Nanobody recognition of the S1 motif domain of exoribonuclease 2

A glutamine on a β-strand, able to form hydrogen bonds through both its backbone and its side-chain amide, marks the site considered here. Around it lie lysines, tyrosines and aliphatic side chains, some on strands and some in loops. The target is the S1 motif domain of exoribonuclease 2 from Buchnera aphidicola subsp. Cinara cedri, and the binder is a nanobody of 126 residues.

Target sequence: KKKYQANIIDISKGGIKARLLKTGAYIFIPVTYIHKIRHELNLNSEKGIIYIKNKIYYKVSDIIIVSLLKINNGNKKIIATMI

Starting nanobody sequence: QVQLVESGGGLVQAGGSLRLSCAASGRTDSINFMGWYRQAPGKQRELVAAILGGPYTEYGDFVKGRFTISRGNAKNTVYLQMNSLSVEDTAVYYCAASRGDGDEVDIGDVSTYDYWGQGTQVTVSS

Structure prediction before any mutation:
Amino acid sequence: KKKYQANIIDISKGGIKARLLKTGAYIFIPVTYIHKIRHELNLNSEKGIIYIKNKIYYKVSDIIIVSLLKINNGNKKIIATMI
Amino acid sequence: QVQLVESGGGLVQAGGSLRLSCAASGRTDSINFMGWYRQAPGKQRELVAAILGGPYTEYGDFVKGRFTISRGNAKNTVYLQMNSLSVEDTAVYYCAASRGDGDEVDIGDVSTYDYWGQGTQVTVSS
Repeated sequence: KKKYQANIIDISKGGIKARLLKTGAYIFIPVTYIHKIRHELNLNSEKGIIYIKNKIYYKVSDIIIVSLLKINNGNKKIIATMI
Repeated sequence: QVQLVESGGGLVQAGGSLRLSCAASGRTDSINFMGWYRQAPGKQRELVAAILGGPYTEYGDFVKGRFTISRGNAKNTVYLQMNSLSVEDTAVYYCAASRGDGDEVDIGDVSTYDYWGQGTQVTVSS
């Protein structure tokens, strides 16, 4: 619904860690919210690159567009999904 | 402090193709994203395509896969490949650029764009 800009700062086997562009708030995109077909997705945390169908698709420093799913005020965790 | 210059417009038959180019100059390091808008006589300016520094692109609904936005080697040049053109695509096409660095973004809102080119006319004849 609402679209947000974020900068990818880390890629791990669990997903993407990013920061909202202006405020710098951390968001997390779980691997299941990156791409629907898991076996097409290859996360290389050492290179900071995500491949989809063997092509580079996301990398650290990319600006991405996400939707925010939930905000947990107690532990300040924001979960997001690729759109 | 940023200037945008479009090129590639002209007259084309329906079904044909055109490739538009936009070159940005000046303080281009402040540009976050660029795009193309169009305006036909009597109509409001509408989004054609936009591209961010990463992989994200967005297209107006009317594009229906016919147009492709891409970036040149430097981030200060964008292209619009327009295929399968019809008379309804006749309009002035404007390059636009935004310094927008907020969390929330509305890439389809004309107020989001800080810089605009002079426009290039695309005319599609039957």

Every structure described is a computed model, and every effect on binding comes from a calculated interface score rather than an experiment. Residues are numbered sequentially along each chain, not by an antibody convention.

In the starting complex, the nanobody's CDR3 lies along the strand that carries this glutamine, target Q5. Binder D103 and V105 pair backbone to backbone with target Q5 and K3, respectively, and D103 also reaches the target loop from L21 to T23. In CDR2, L52 and Y56 rest on target I65, P55 lies against target Y58, and E58 forms a salt bridge with target K3. CDR1 adds a hydrogen bond from N32 to target Q5. Each design is made from, and compared with, the best one so far, called the reference.

The first design combines Y56W, at the tyrosine resting on target I65, with G102N, at a CDR3 glycine that makes a backbone hydrogen bond to target Q5. Predicted binding is improved, and this design becomes the reference. Both new residues keep the contacts of the old ones. Elsewhere, binder D101 settles against target L21, while binder E58 loses its salt bridge. The gain may reflect a small adjustment of the loops, but it cannot be assigned to either mutation alone.

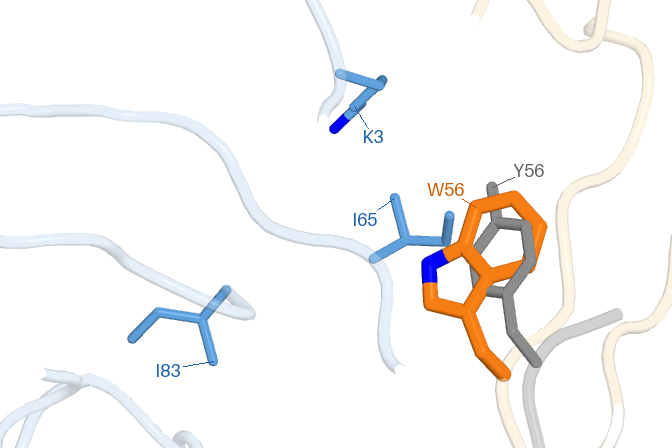
Y56W beside target K3, I65 and I83, with the old side chain in gray, the new one in orange and target residues in blue. Only one of the repeated predictions is pictured each time, with dashes for its possible hydrogen bonds; the text follows the consensus of the predictions, so the two can differ.

G100S adds a small polar side chain to a CDR3 glycine that, in the reference, makes a backbone hydrogen bond to target Q5. The mutation is predicted to destabilize the complex greatly. The nanobody can no longer be placed reliably on the target, so no new contacts can be described. The loop may need the close approach or the unusual backbone angles that glycine allows.

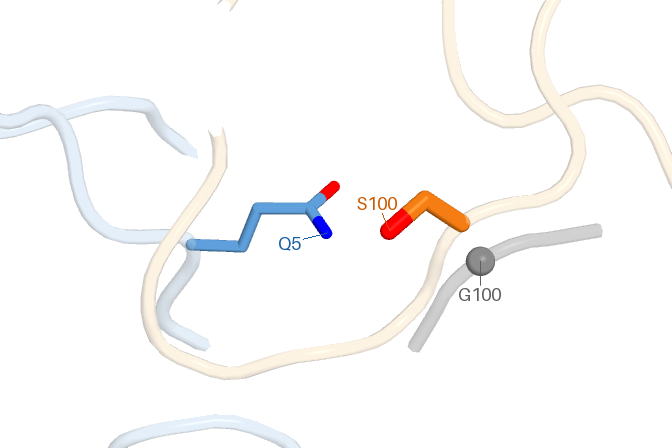
G100S next to target Q5.

E104I puts a branched hydrocarbon in place of the CDR3 glutamate that lies against target K2 and Y4. Predicted binding is sharply reduced, and the model yields no dependable arrangement of the two chains. A long, acidic side chain plausibly suits this lysine-rich end of the target, where isoleucine offers neither the reach nor the complementary charge.

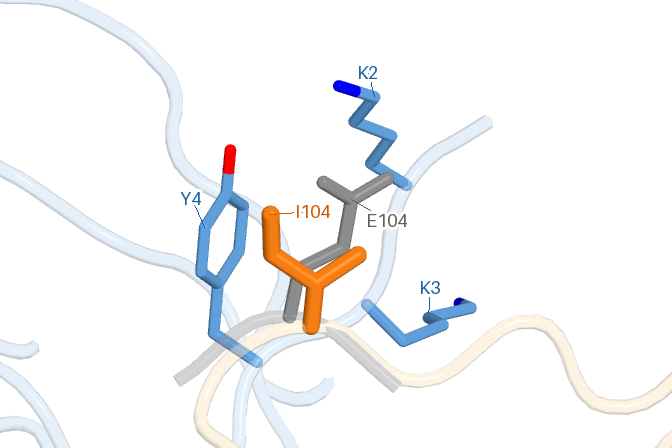
E104I with target K2, K3 and Y4.

G100A and N102Y together alter two binder residues that make backbone hydrogen bonds to target Q5. The design is inferior by the score, and its binding geometry is uncertain. A preference for glycine at position 100 would fit, although the effect of the tyrosine cannot be separated from that of the alanine.

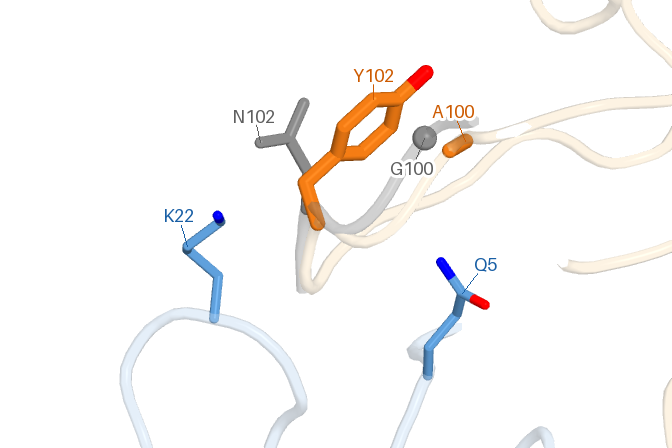
G100A and N102Y near target Q5 and K22.

I107F places an aromatic ring farther along CDR3, where the isoleucine has no lasting contact with the target. The mutation is predicted to stabilize the complex greatly and is carried into the new reference. F107 packs against target K3 and I65. Binder W56 now also touches K3, and the salt bridge from binder E58 to that lysine returns. The ring probably fills a space that isoleucine cannot span, between I65 and the hydrocarbon stem of the lysine, and may thereby hold K3 where CDR2 can engage it.

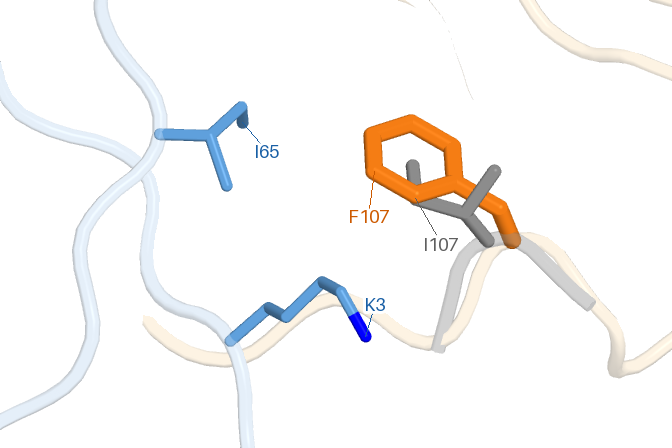
I107F with target K3 and I65.

In CDR2, G54P replaces a glycine that makes no consistent contact, while W56Y returns tyrosine to the position lying on target K3 and I65. The design is superior by the score, and both mutations enter the reference. Y56 keeps the same partners, P54 only grazes target Y57 and D62, and in CDR3, D101 gains a backbone-to-backbone hydrogen bond with target K22. Proline may help by stiffening CDR2, but its share is not isolated. Tyrosine and tryptophan each appear at position 56 in an improved design, so either ring seems acceptable.

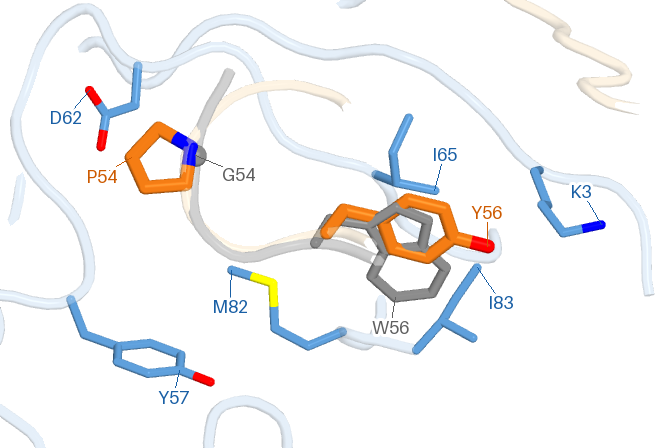
G54P and W56Y among target K3, Y57, D62 and I65.

D103V changes a deeply engaged binder residue. Besides pairing with the backbone of target Q5, the aspartate nestles against target L20, K22 and T23, and it hydrogen bonds to the backbone of L21, K22 and T23 and to the T23 side chain. Predicted binding is greatly reduced, with no credible bound arrangement. The carboxylate probably caps the backbone NH groups of this loop, a common way for proteins to hold an anion. The valine side chain cannot accept such bonds.

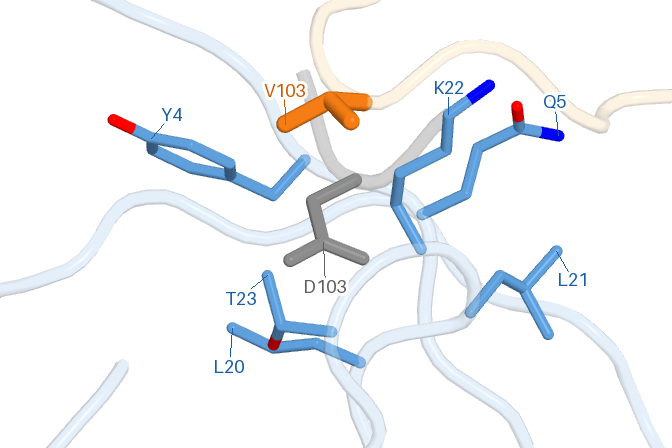
D103V beside target Y4, Q5 and the stretch from L20 to T23.

V105H introduces a polar ring where the binder's valine pairs with the backbone of target K3 and fits against K3 and Q5. This design is far inferior by the score, and its position on the target is unresolved. Histidine could in principle make the same backbone bond, so the likelier cause is a side chain too large or too polar for the space beside the strand.

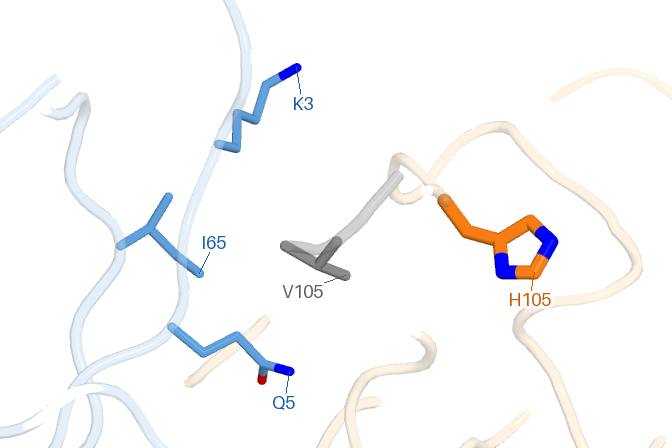
V105H, overlaid on the pose of the reference, with target K3, Q5 and I65.

E58R reverses the charge of the binder residue that forms a salt bridge with target K3, and E104D shortens the one lying against target K2 and Y4. Together they are predicted to destabilize the complex severely, and no trustworthy structure results. Arginine may repel the lysine, and aspartate may fall short of the surface that glutamate covers despite keeping its charge. Either could account for the loss.

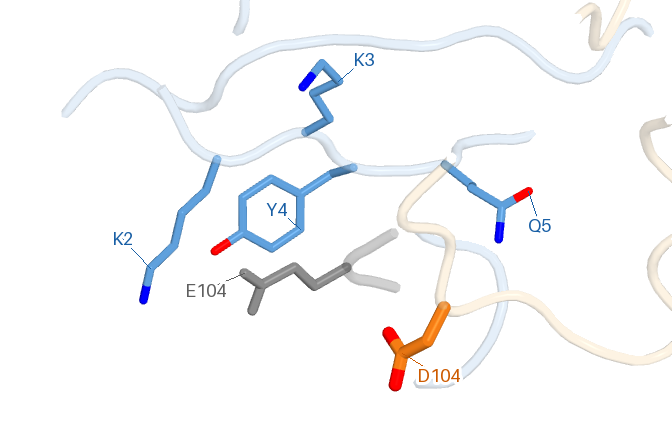
E104D, superimposed on the pose of the reference, with target K2, K3, Y4 and Q5.

F33A removes a CDR1 ring that only brushes target Q5, while Y56F removes the hydroxyl from the ring on target K3 and I65. Predicted binding is much reduced, and the model does not settle on a binding mode. The direct contacts do not readily explain so large an effect. Binder F33 might support the nanobody's own loops, though a role for the hydroxyl is not excluded.

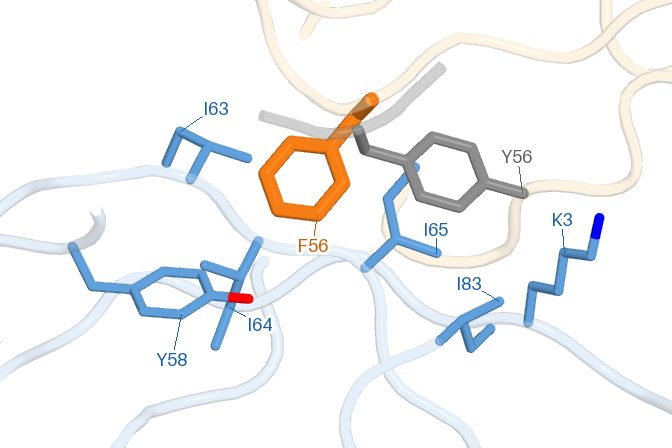
Y56F among target K3, Y58, I63 and I65.

N102H and D103L change neighboring CDR3 residues, the asparagine that bonds through the backbone to target Q5 and the aspartate that holds the target loop from L21 to T23. The pair is far inferior by the score and gives no reliable complex. Leucine resembles aspartate in shape but, like valine, has no side-chain acceptors, which probably suffices to explain the result. Little can be concluded about the histidine.

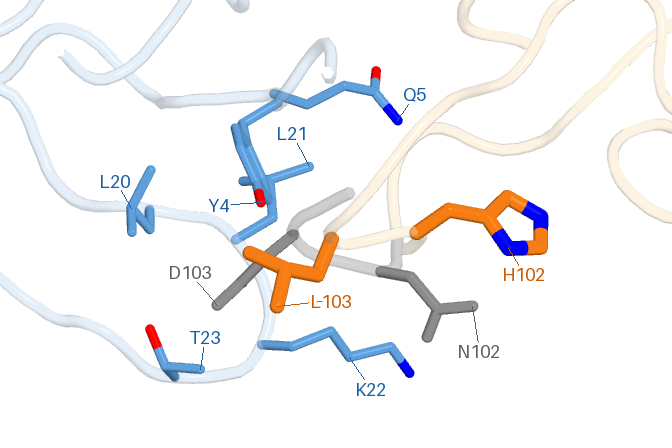
N102H and D103L with target Q5 and L20 to T23.

G100L and N102D bring a bulky side chain and an acid to two binder positions with backbone hydrogen bonds to target Q5. Predicted binding is strongly reduced. D102 retains its bond, but L100 does not, and it makes only glancing contact with target L21. Between them, binder D101 loses both its backbone hydrogen bond and a salt bridge to target K22. This suggests that a side chain at position 100 distorts the turn, although the added charge may contribute.

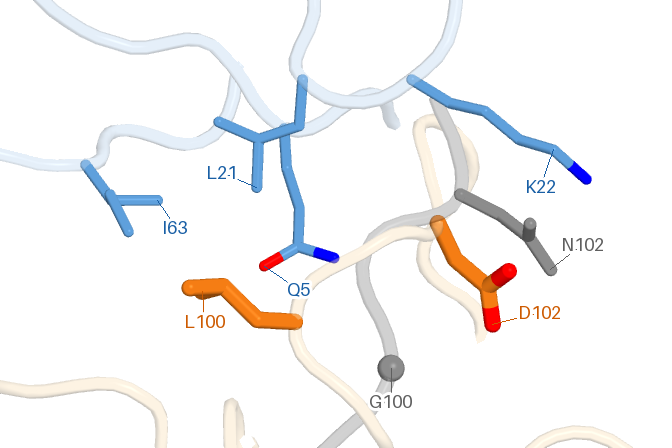
G100L and N102D near target Q5, L21, K22 and I63.

E58Y and D103V remove two acids from the binder, one paired with target K3 and the other bonded to the target loop around K22. The design is predicted to destabilize the complex greatly, and its contacts cannot be assigned with confidence. Since D103V alone already causes a large loss, the result says little about tyrosine at binder position 58.

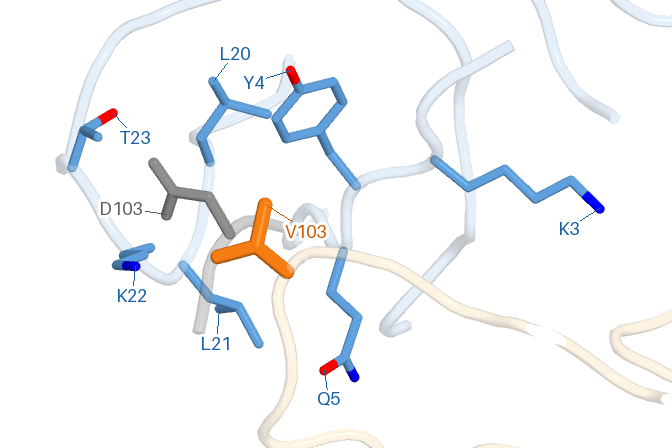
D103V with target K3, Y4, Q5 and L20 to T23.

P55M and Y56N alter the CDR2 proline that rests on target Y57 and Y58 and the tyrosine that covers target K3 and I65. By the score, this design is far inferior. M55 keeps contact with target Y58 but not Y57. N56 still touches target I65 and hydrogen bonds to its backbone, but neither N56 nor binder F107 now packs against target K3. The new polar bond apparently fails to repay the packing lost at these positions.

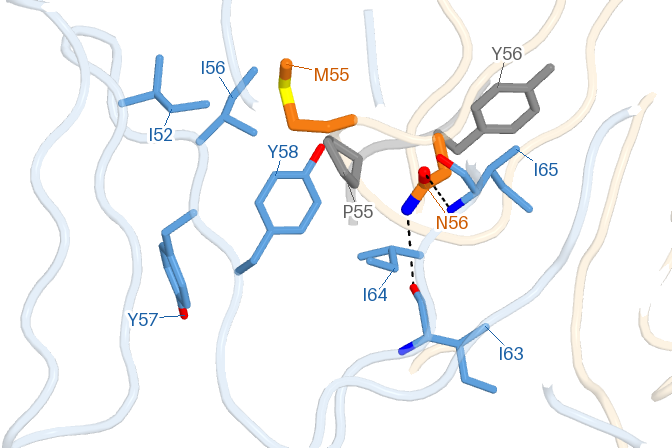
P55M and Y56N beside target Y57, Y58 and I63 to I65.

G100T and V105L enlarge both the binder glycine bonded to target Q5 and the valine set against target K3 and Q5. Predicted binding is heavily reduced, and no well-defined complex emerges. Threonine fits the pattern of the other replacements at position 100. Leucine may crowd the target strand, as proposed for histidine, but it is not tested alone.

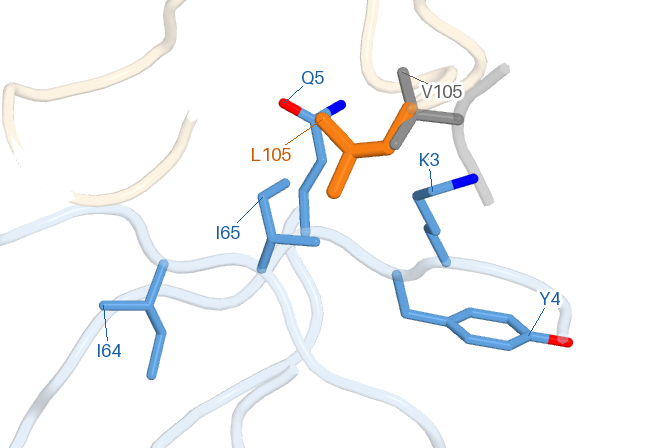
V105L, laid onto the pose of the reference, with target K3, Y4, Q5 and I65.

N102D adds a charge at a binder residue with a backbone bond to target Q5, and D103E lengthens the acid in the target loop by one methylene group. The combination is predicted to destabilize the complex greatly. Both residues keep their bonds to Q5, and E103 preserves most of the aspartate's contacts. However, it loses the hydrogen bond to the backbone of target L21, and binder D101 no longer pairs with the backbone of target K22. The longer acid may push the two loops apart, but N102D, which appears only in inferior designs, could share the responsibility.

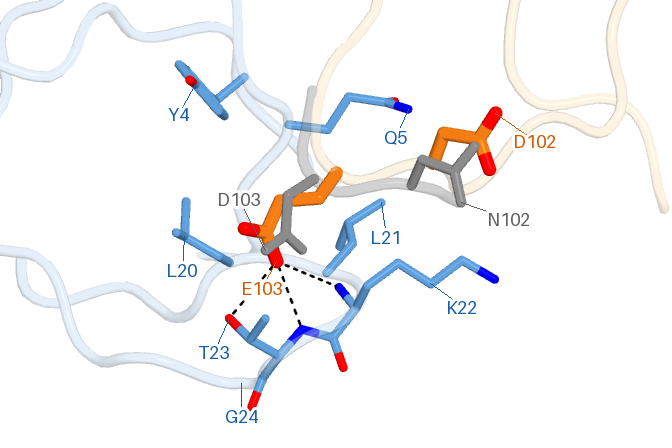
N102D and D103E with target Q5 and the stretch from L20 to G24.

The best design overall is the reference established by G54P and W56Y. It differs from the start by G54P, G102N and I107F, is far superior to it by the score, and has a confidently modelled interface.

Its sequence is: QVQLVESGGGLVQAGGSLRLSCAASGRTDSINFMGWYRQAPGKQRELVAAILGPPYTEYGDFVKGRFTISRGNAKNTVYLQMNSLSVEDTAVYYCAASRGDNDEVDFGDVSTYDYWGQGTQVTVSS

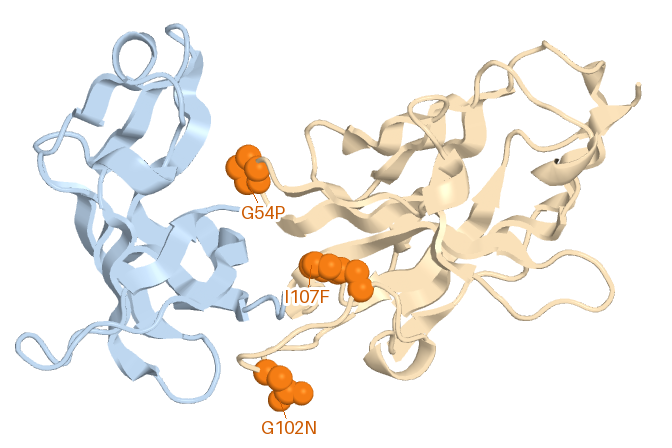
The whole final complex, with the target in pale blue, the binder in pale orange and the side chains that differ from the start as orange spheres.

Against this target, the predictions favor a CDR3 that pairs with the backbone of target K3 and Q5 and presents an aspartate at position 103 to the target loop from L21 to T23. Around that aspartate, they favor glycine at binder position 100, an acid at 101 facing target K22, glutamate at 104 against target K2 and Y4, and a compact valine at 105. They also favor aromatic rings at binder positions 56 and 107 over target K3 and I65, with phenylalanine at 107 the clearest single gain. Binder P54, P55, E58 and N102 belong to the best arrangement, but the evidence for each comes only from paired mutations. The changes to avoid, by these predictions, are adding a side chain at 100, replacing the acid at 103 or 104 with a hydrocarbon, and placing a bulky polar ring at 105. Less certainly, it is also best not to alter the length of those acids or to trade the ring at 56 for a small polar group.